# Substitutions in an antibody Fv against an Orientia tsutsugamushi TPR repeat family protein

Target, a TPR repeat family protein from Orientia tsutsugamushi (possibly a single domain): MKGVCLGKLGQFQKAIKNFDLAIKYKPDLAVSYVYKGVCLDELGQRKEALENFDLAIKYDPNNGTLYKF

Starting Fv, numbered sequentially along each chain: VH: QVQLVQSGAEVKKPGASVKVSCKASGYSFTDSVFHWVRQAPGQGLEWMGRIFPKRGITKYAPRLQDRVTMTRDTSTSTVYMELSSLRSEDTAVYYCARTAEVYHNESVYWGQGTTVTVSS VL: DVVMTQSPLSLPVTLGQPASISCKSSQSLLDDFGNQYLNWFQQRPGQSPRRLIYEASNRASGVPDRFSGSGSGTDFTLKISRVEAEDVGVYYCMQAYSDTSTFGQGTRLEIK

Predicted complex (target, then binder):
Amino acid sequence: MKGVCLGKLGQFQKAIKNFDLAIKYKPDLAVSYVYKGVCLDELGQRKEALENFDLAIKYDPNNGTLYKF
Amino acid sequence: QVQLVQSGAEVKKPGASVKVSCKASGYSFTDSVFHWVRQAPGQGLEWMGRIFPKRGITKYAPRLQDRVTMTRDTSTSTVYMELSSLRSEDTAVYYCARTAEVYHNESVYWGQGTTVTVSS
Amino acid sequence: DVVMTQSPLSLPVTLGQPASISCKSSQSLLDDFGNQYLNWFQQRPGQSPRRLIYEASNRASGVPDRFSGSGSGTDFTLKISRVEAEDVGVYYCMQAYSDTSTFGQGTRLEIK
Repeated sequence: MKGVCLGKLGQFQKAIKNFDLAIKYKPDLAVSYVYKGVCLDELGQRKEALENFDLAIKYDPNNGTLYKF
Repeated sequence: QVQLVQSGAEVKKPGASVKVSCKASGYSFTDSVFHWVRQAPGQGLEWMGRIFPKRGITKYAPRLQDRVTMTRDTSTSTVYMELSSLRSEDTAVYYCARTAEVYHNESVYWGQGTTVTVSS
Repeated sequence: DVVMTQSPLSLPVTLGQPASISCKSSQSLLDDFGNQYLNWFQQRPGQSPRRLIYEASNRASGVPDRFSGSGSGTDFTLKISRVEAEDVGVYYCMQAYSDTSTFGQGTRLEIK
């Protein structure tokens, strides 16, 4: 999974486009926001990554994936 | 400068409750995740639970979940851990710890610890 | 519950010699992104813990490069290439893979 988001800058941005489509189709699917957030984080866009992680938490508050110590 | 300052030492009787505070400075309080970890004398570390202050979302260790409550006050940048029905086995140093952001856990900051003594 | 088992529990080491601490988890700590949710903490006498290693092999900021972490899946190792007097303390591994975190029992490192 991380390898799918890795690579050149254009690859991360293309992956984000695909997650944006998934969000448009199912806007309450937490995993889409997690994956988009991870890609944004790999691009160094930490504030925008955090916004997506917050939405992921909104739609799945009981998943501990994002709260890791 | 990131800093976590905990409330002072407490002495309690069995059956009482204790509420320990942890005041954070630096970075965004609500974007952080806070964890509570305790350590009985001569023993190892025990994770008690966590709170995400932005949404007030908590998760507790199964062993403690019936007795522990974690809360926050965003206006004072403070998290709290309350442990009820105290027993002598709850005698420990209680630490708060902070990760700066969700997912991004490269930095962890610790409070100084709060000694809680439960004795008859 | 993910159980974390450390060995040895007591580790006397001669100054300047290497030290190695093993940590085994009851289930894999590898996520779908390739992250391994294994931390190493150091607790010096009378102090709060501090993190040495995150995600199995990344040194935390300010940690000397004589500390290294390795391993994958369920088996992890903390190494100190040359033990110094300030390394005395207790070392804990911790999993952060599941919704709840759990620590190993601790390894007490002492200078002999």

All structures and binding outcomes described here are computed predictions, not measurements.

## VH valine 102 to alanine

VH Val102, in CDR-H3, rests against target Phe53 and Leu66 in the starting design, which is the first baseline. With alanine here, predicted binding is essentially unchanged, and the baseline stays.

The pose shifts, with VH Ala102 still touching target Phe53 and now forming a backbone hydrogen bond with Leu66. The salt bridge to target Arg46 passes from VH Glu101 to VH Asp31, and VH Lys54 gains one to target Asp54. These rearrangements may offset the loss of hydrophobic surface.

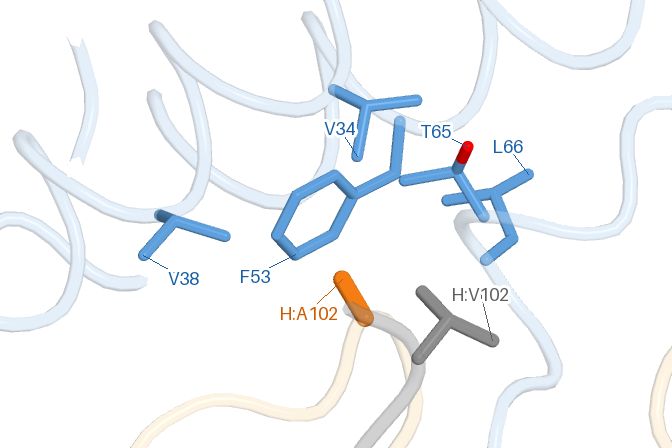
VH valine 102 (gray) to alanine (orange) near target Phe53 and Leu66 (blue), with the old binder laid onto the new pose. Only one of the repeated predictions is pictured each time, with dashes for its possible hydrogen bonds; the description keeps to bonds found in a majority of the models.

## VL aspartate 99 to tyrosine

VL Asp99, in CDR-L3, hydrogen-bonds to the backbone of target Gly64. Tyrosine reduces predicted binding and is not kept.

The variant has no reliable pose, so its contacts are unknown. A bulky ring is probably a poor replacement for a carboxylate that can accept a hydrogen bond from the target backbone.

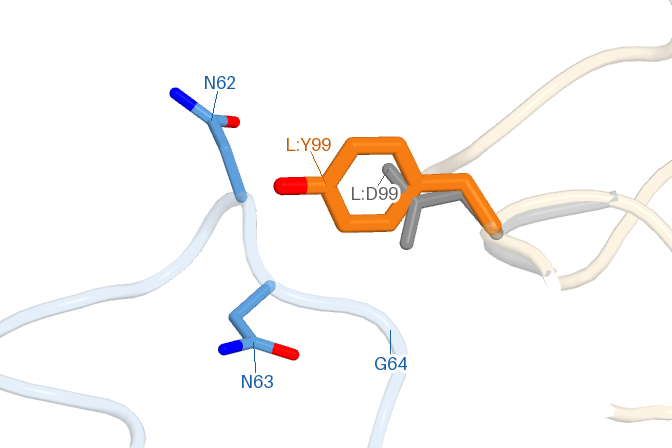
VL aspartate 99 to tyrosine, laid onto the baseline pose near target Asn62, Asn63 and Gly64.

## VH arginine 55 to isoleucine

In CDR-H2, VH Arg55 forms a salt bridge with target Asp54 and lies against Lys58. Predicted binding is reduced with isoleucine, so arginine remains.

The complex cannot be modelled with confidence. A branched, wholly nonpolar side chain may suit this charged stretch of helix less well than a flexible one with a polar tip.

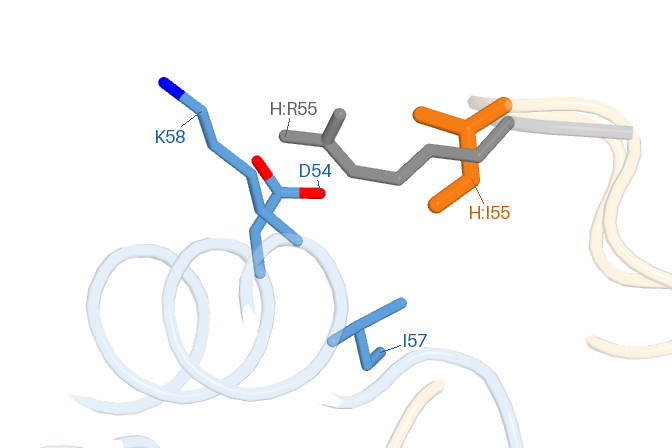
VH arginine 55 to isoleucine, laid onto the baseline pose near target Asp54, Ile57 and Lys58.

## VL methionine 94 to tryptophan

VL Met94, in CDR-L3, is among the residues from both chains that surround Phe69, the last residue of the target sequence. Tryptophan greatly reduces predicted binding and is discarded.

No dependable pose emerges. The large, rigid indole plausibly takes up room that target Phe69 needs between VH and VL.

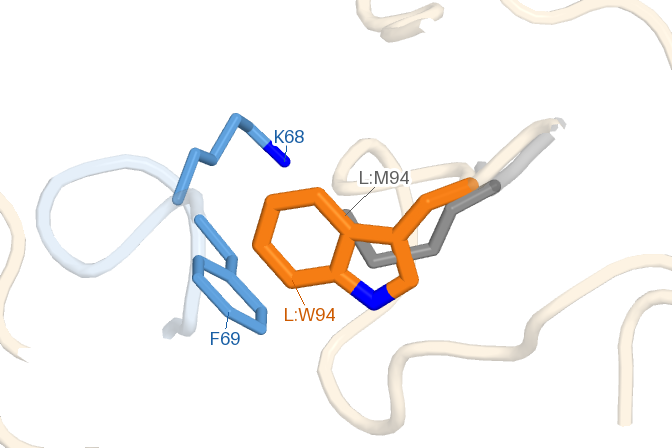
VL methionine 94 to tryptophan, laid onto the baseline pose near target Lys68 and Phe69.

## VH arginine 50 to lysine

VH Arg50, in CDR-H2, packs against target Tyr67. With lysine, predicted binding is sharply reduced, and the baseline stands.

The variant's placement is uncertain. Because lysine keeps the positive charge, charge alone seems insufficient; arginine's flat guanidinium group may be what suits the aromatic ring.

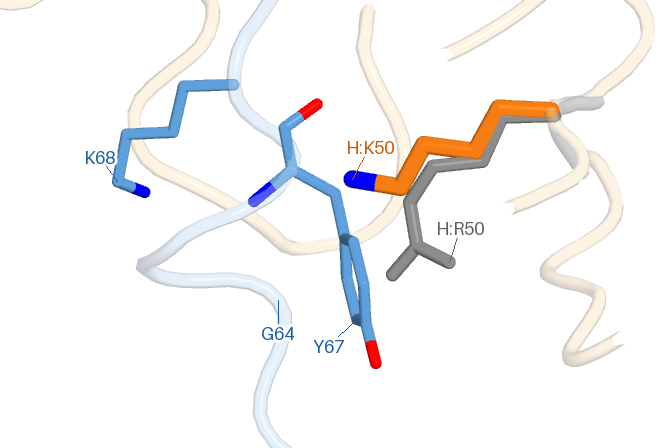
VH arginine 50 to lysine, laid onto the baseline pose near target Gly64, Tyr67 and Lys68.

## VH arginine 50 to isoleucine

This variant replaces the same arginine, beside target Tyr67, with a hydrophobic side chain. The reduction in predicted binding is large, and arginine is retained.

Again there is no trustworthy pose. Isoleucine probably lacks the reach and planar, polar end that arginine brings to this site.

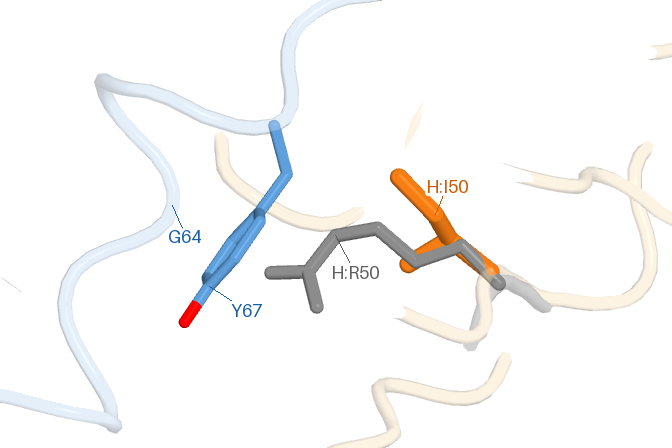
VH arginine 50 to isoleucine, laid onto the baseline pose near target Gly64 and Tyr67.

## VH arginine 55 to glutamine

Here a neutral amide replaces VH Arg55, which pairs with target Asp54 and contacts Lys58. Predicted binding is about the same, and the substitution is not adopted.

VH Gln55 only grazes target Asp54, Ile57 and Lys58, but neighboring VH Lys54 gains a salt bridge to target Asp54. That exchange may make the charge at VH position 55 dispensable when the side chain stays flexible and polar.

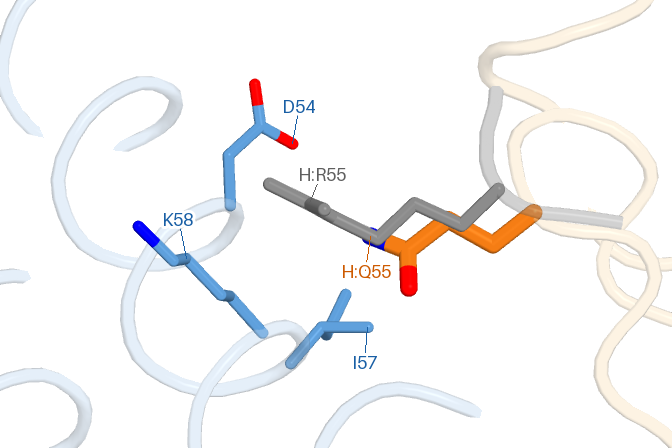
VH arginine 55 to glutamine, with target Asp54, Ile57 and Lys58.

## VH arginine 50 to tryptophan

An aromatic side chain now takes the place of VH Arg50 against target Tyr67. Predicted binding is reduced, leaving the baseline as it is.

The pose is too uncertain to assign contacts. The loss is smaller than with lysine or isoleucine, which suggests that a flat side chain recovers part of arginine's contribution.

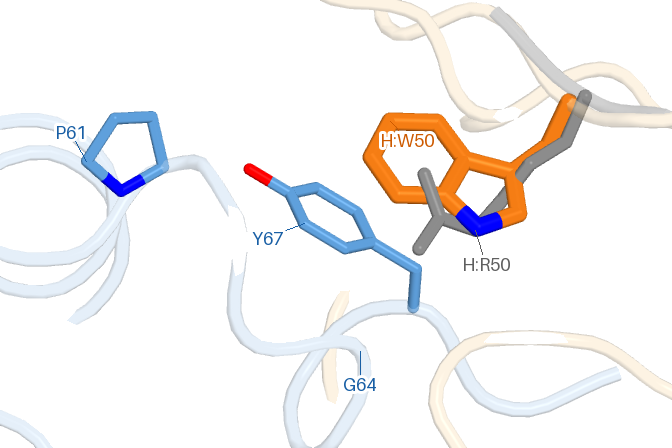
VH arginine 50 to tryptophan, with target Pro61, Gly64 and Tyr67.

## VH lysine 54 to serine

VH Lys54, in CDR-H2, makes only marginal contact with target Asp54 in the baseline. Serine reduces predicted binding and is not carried forward.

No reliable pose is obtained, and so faint a contact does not by itself explain the loss. Lysine may supply a longer-range attraction to target Asp54, consistent with the salt bridge it forms in some earlier variants.

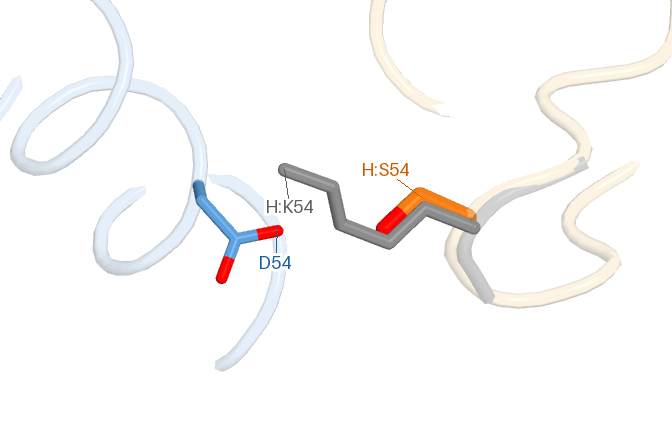
VH lysine 54 to serine, laid onto the baseline pose near target Asp54.

## VH asparagine 105 to aspartate

VH Asn105, in CDR-H3, lightly brushes target Lys68 and Phe69. When it becomes aspartate, predicted binding is reduced, so asparagine stays.

VH Asp105 has no consistent target contact, and the pose shifts. VL Asn35 gains a hydrogen bond to the backbone of target Met1. However, VH Glu101 loses its salt bridge to target Arg46, VH Tyr103 its backbone hydrogen bond to target Leu66, and VH Arg55 its contact with target Lys58. The added charge may disturb how CDR-H3 sits.

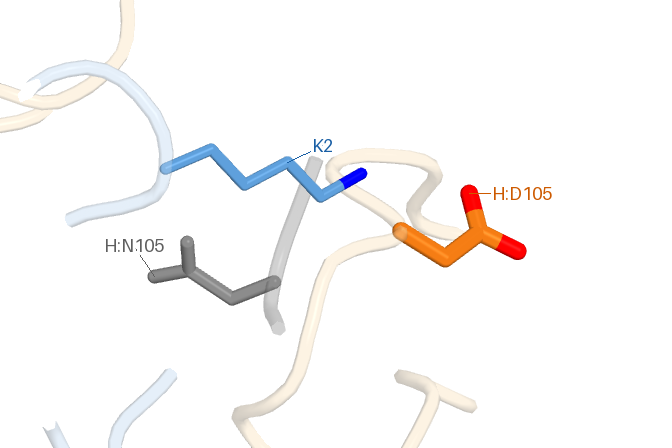
VH asparagine 105 to aspartate, with target Lys2 and the old binder laid onto the new pose.

## VL methionine 94 to phenylalanine

This variant puts a phenyl ring where VL Met94 meets target Phe69. Predicted binding is effectively unchanged, and methionine is retained.

VL Phe94 still contacts target Phe69, while VH Trp47 and VL Ala96 lose their packing against it. Target Lys68 loses a hydrogen bond to the VL Ala96 backbone but gains contacts with VH Tyr103 and Asn105. The pocket appears to accommodate a ring smaller than tryptophan's by trading contacts.

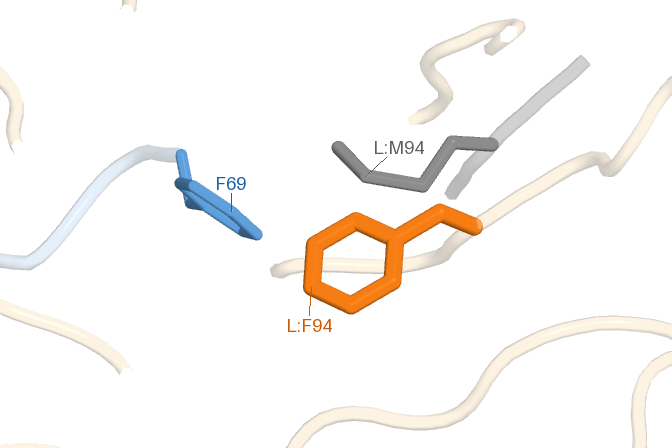
VL methionine 94 to phenylalanine, with target Phe69.

## VH isoleucine 57 to valine

VH Ile57, in CDR-H2, sits against target Pro61 and Tyr67. Valine improves predicted binding, and this variant becomes the baseline.

VH Val57 keeps both partners. Elsewhere, VH Lys54 gains a salt bridge to target Asp54, and VH His104 loses its hydrogen bond to target Asp41. The smaller side chain may let CDR-H2 settle more favorably, although the contacts do not establish this.

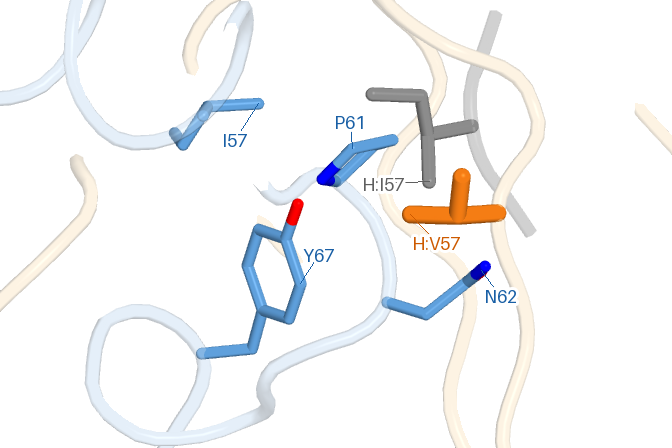
VH isoleucine 57 to valine, with target Ile57, Pro61, Asn62 and Tyr67.

## VL alanine 96 to serine

In the current baseline, VL Ala96 of CDR-L3 scarcely reaches target Lys68 and Phe69. Predicted binding is improved with serine, which joins VH Val57 in the baseline.

VL Ser96 packs against target Phe69 and hydrogen-bonds to its backbone, while VH Val102 gains contact with target Ile57. The hydroxyl probably gives the target's terminal backbone a polar partner without crowding the ring.

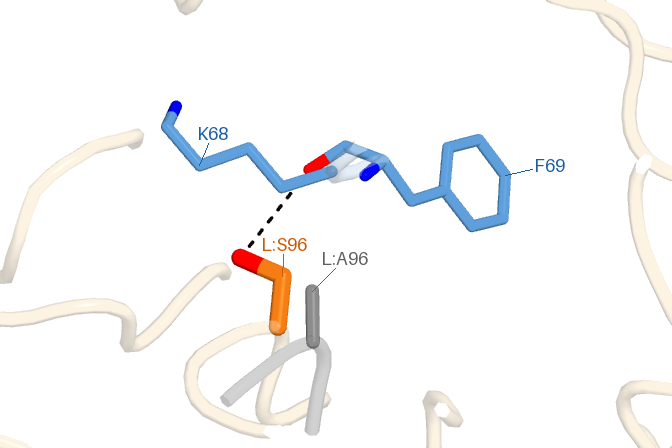
VL alanine 96 to serine, with target Lys68 and Phe69.

## VH glutamate 101 to glutamine

VH Glu101, in CDR-H3, forms a salt bridge with target Arg46 and leans on Leu50. Glutamine, similar in shape but neutral, greatly reduces predicted binding and is not kept.

The pose shifts, leaving VH Gln101 with only glancing contacts, including those to target Arg46 and Leu50. VH Val102 loses its backbone hydrogen bond to target Arg46 and its contact with target Ile57, and VH Val57 parts from target Pro61. In this baseline, the charge pair likely helps position both CDR-H3 and CDR-H2.

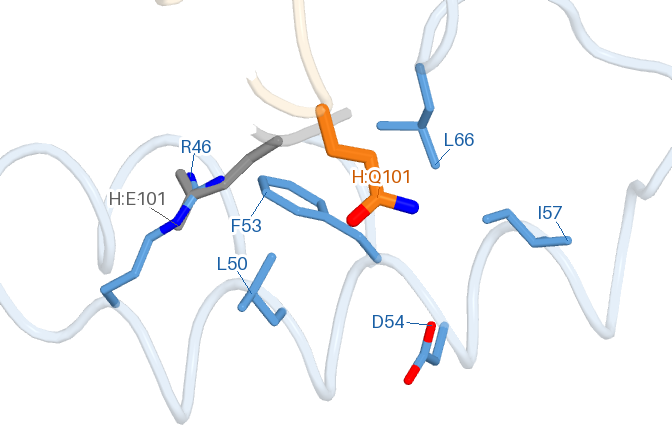
VH glutamate 101 to glutamine near target Arg46, Leu50 and Phe53, with the old binder laid onto the new pose.

## VH arginine 55 to lysine

VH Arg55 now rests against target Ile57 in the baseline. Lysine gives improved predicted binding and is carried forward.

VH Lys55 contacts target Pro61 as well as Ile57. Its slender, flexible chain may fit this nonpolar patch better than arginine does, while keeping a polar tip that isoleucine lacks.

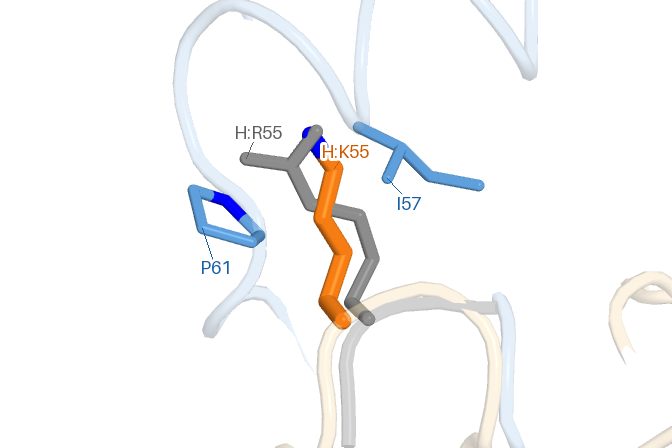
VH arginine 55 to lysine, with target Ile57 and Pro61.

## VL aspartate 99 to glutamate

VL Asp99 makes only faint contact with target Gly64 in this baseline. Lengthening it to glutamate leaves predicted binding about the same, so aspartate stays.

VL Glu99 touches target Gly64 and hydrogen-bonds to its backbone, but the VL Ser96 backbone loses its hydrogen bond to target Lys68. The gain and loss may cancel.

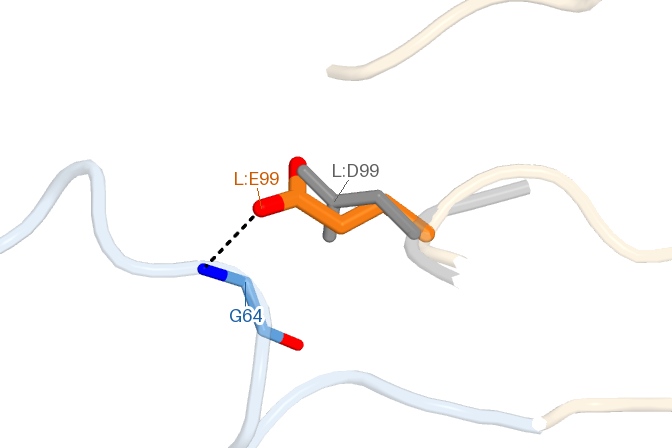
VL aspartate 99 to glutamate, with target Gly64.

## The final design

The best design combines VH isoleucine 57 to valine, VL alanine 96 to serine and VH arginine 55 to lysine. Its predicted binding is greatly improved over the start, and its interface is modelled with moderate confidence.

Final Fv: VH: QVQLVQSGAEVKKPGASVKVSCKASGYSFTDSVFHWVRQAPGQGLEWMGRIFPKKGVTKYAPRLQDRVTMTRDTSTSTVYMELSSLRSEDTAVYYCARTAEVYHNESVYWGQGTTVTVSS VL: DVVMTQSPLSLPVTLGQPASISCKSSQSLLDDFGNQYLNWFQQRPGQSPRRLIYEASNRASGVPDRFSGSGSGTDFTLKISRVEAEDVGVYYCMQSYSDTSTFGQGTRLEIK

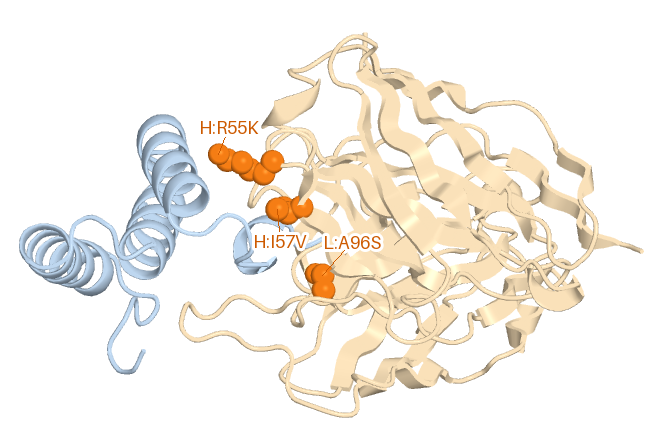
The final complex, with the target pale blue, the Fv pale orange and the substituted side chains as orange spheres.

## What the predictions favor

The predictions favor a largely hydrophobic pocket between VH and VL for target Phe69. Its lining includes VH His35, Val37, Trp47, Val108 and Trp110 and VL Met94, with a small hydroxyl side chain at VL position 96 to bond to the target backbone. Target Tyr67 is best met by arginine at VH position 50 and a compact valine at 57, alongside VH Val33 and Phe52.

Along the target helices, the models favor an acidic VH Glu101 opposite target Arg46, a basic VH Lys54 opposite target Asp54, and a flexible VH Lys55 across target Ile57 and Pro61. VH Val102 and Tyr103 cover target Phe53 and Leu66, although alanine is tolerated at 102. Either acidic residue serves at VL position 99.

The predictions argue most strongly against tryptophan at VL position 94, lysine or isoleucine at VH position 50, and neutralizing VH Glu101. They also disfavor tyrosine at VL position 99 and, in VH, tryptophan at 50, serine at 54, isoleucine at 55 and aspartate at 105.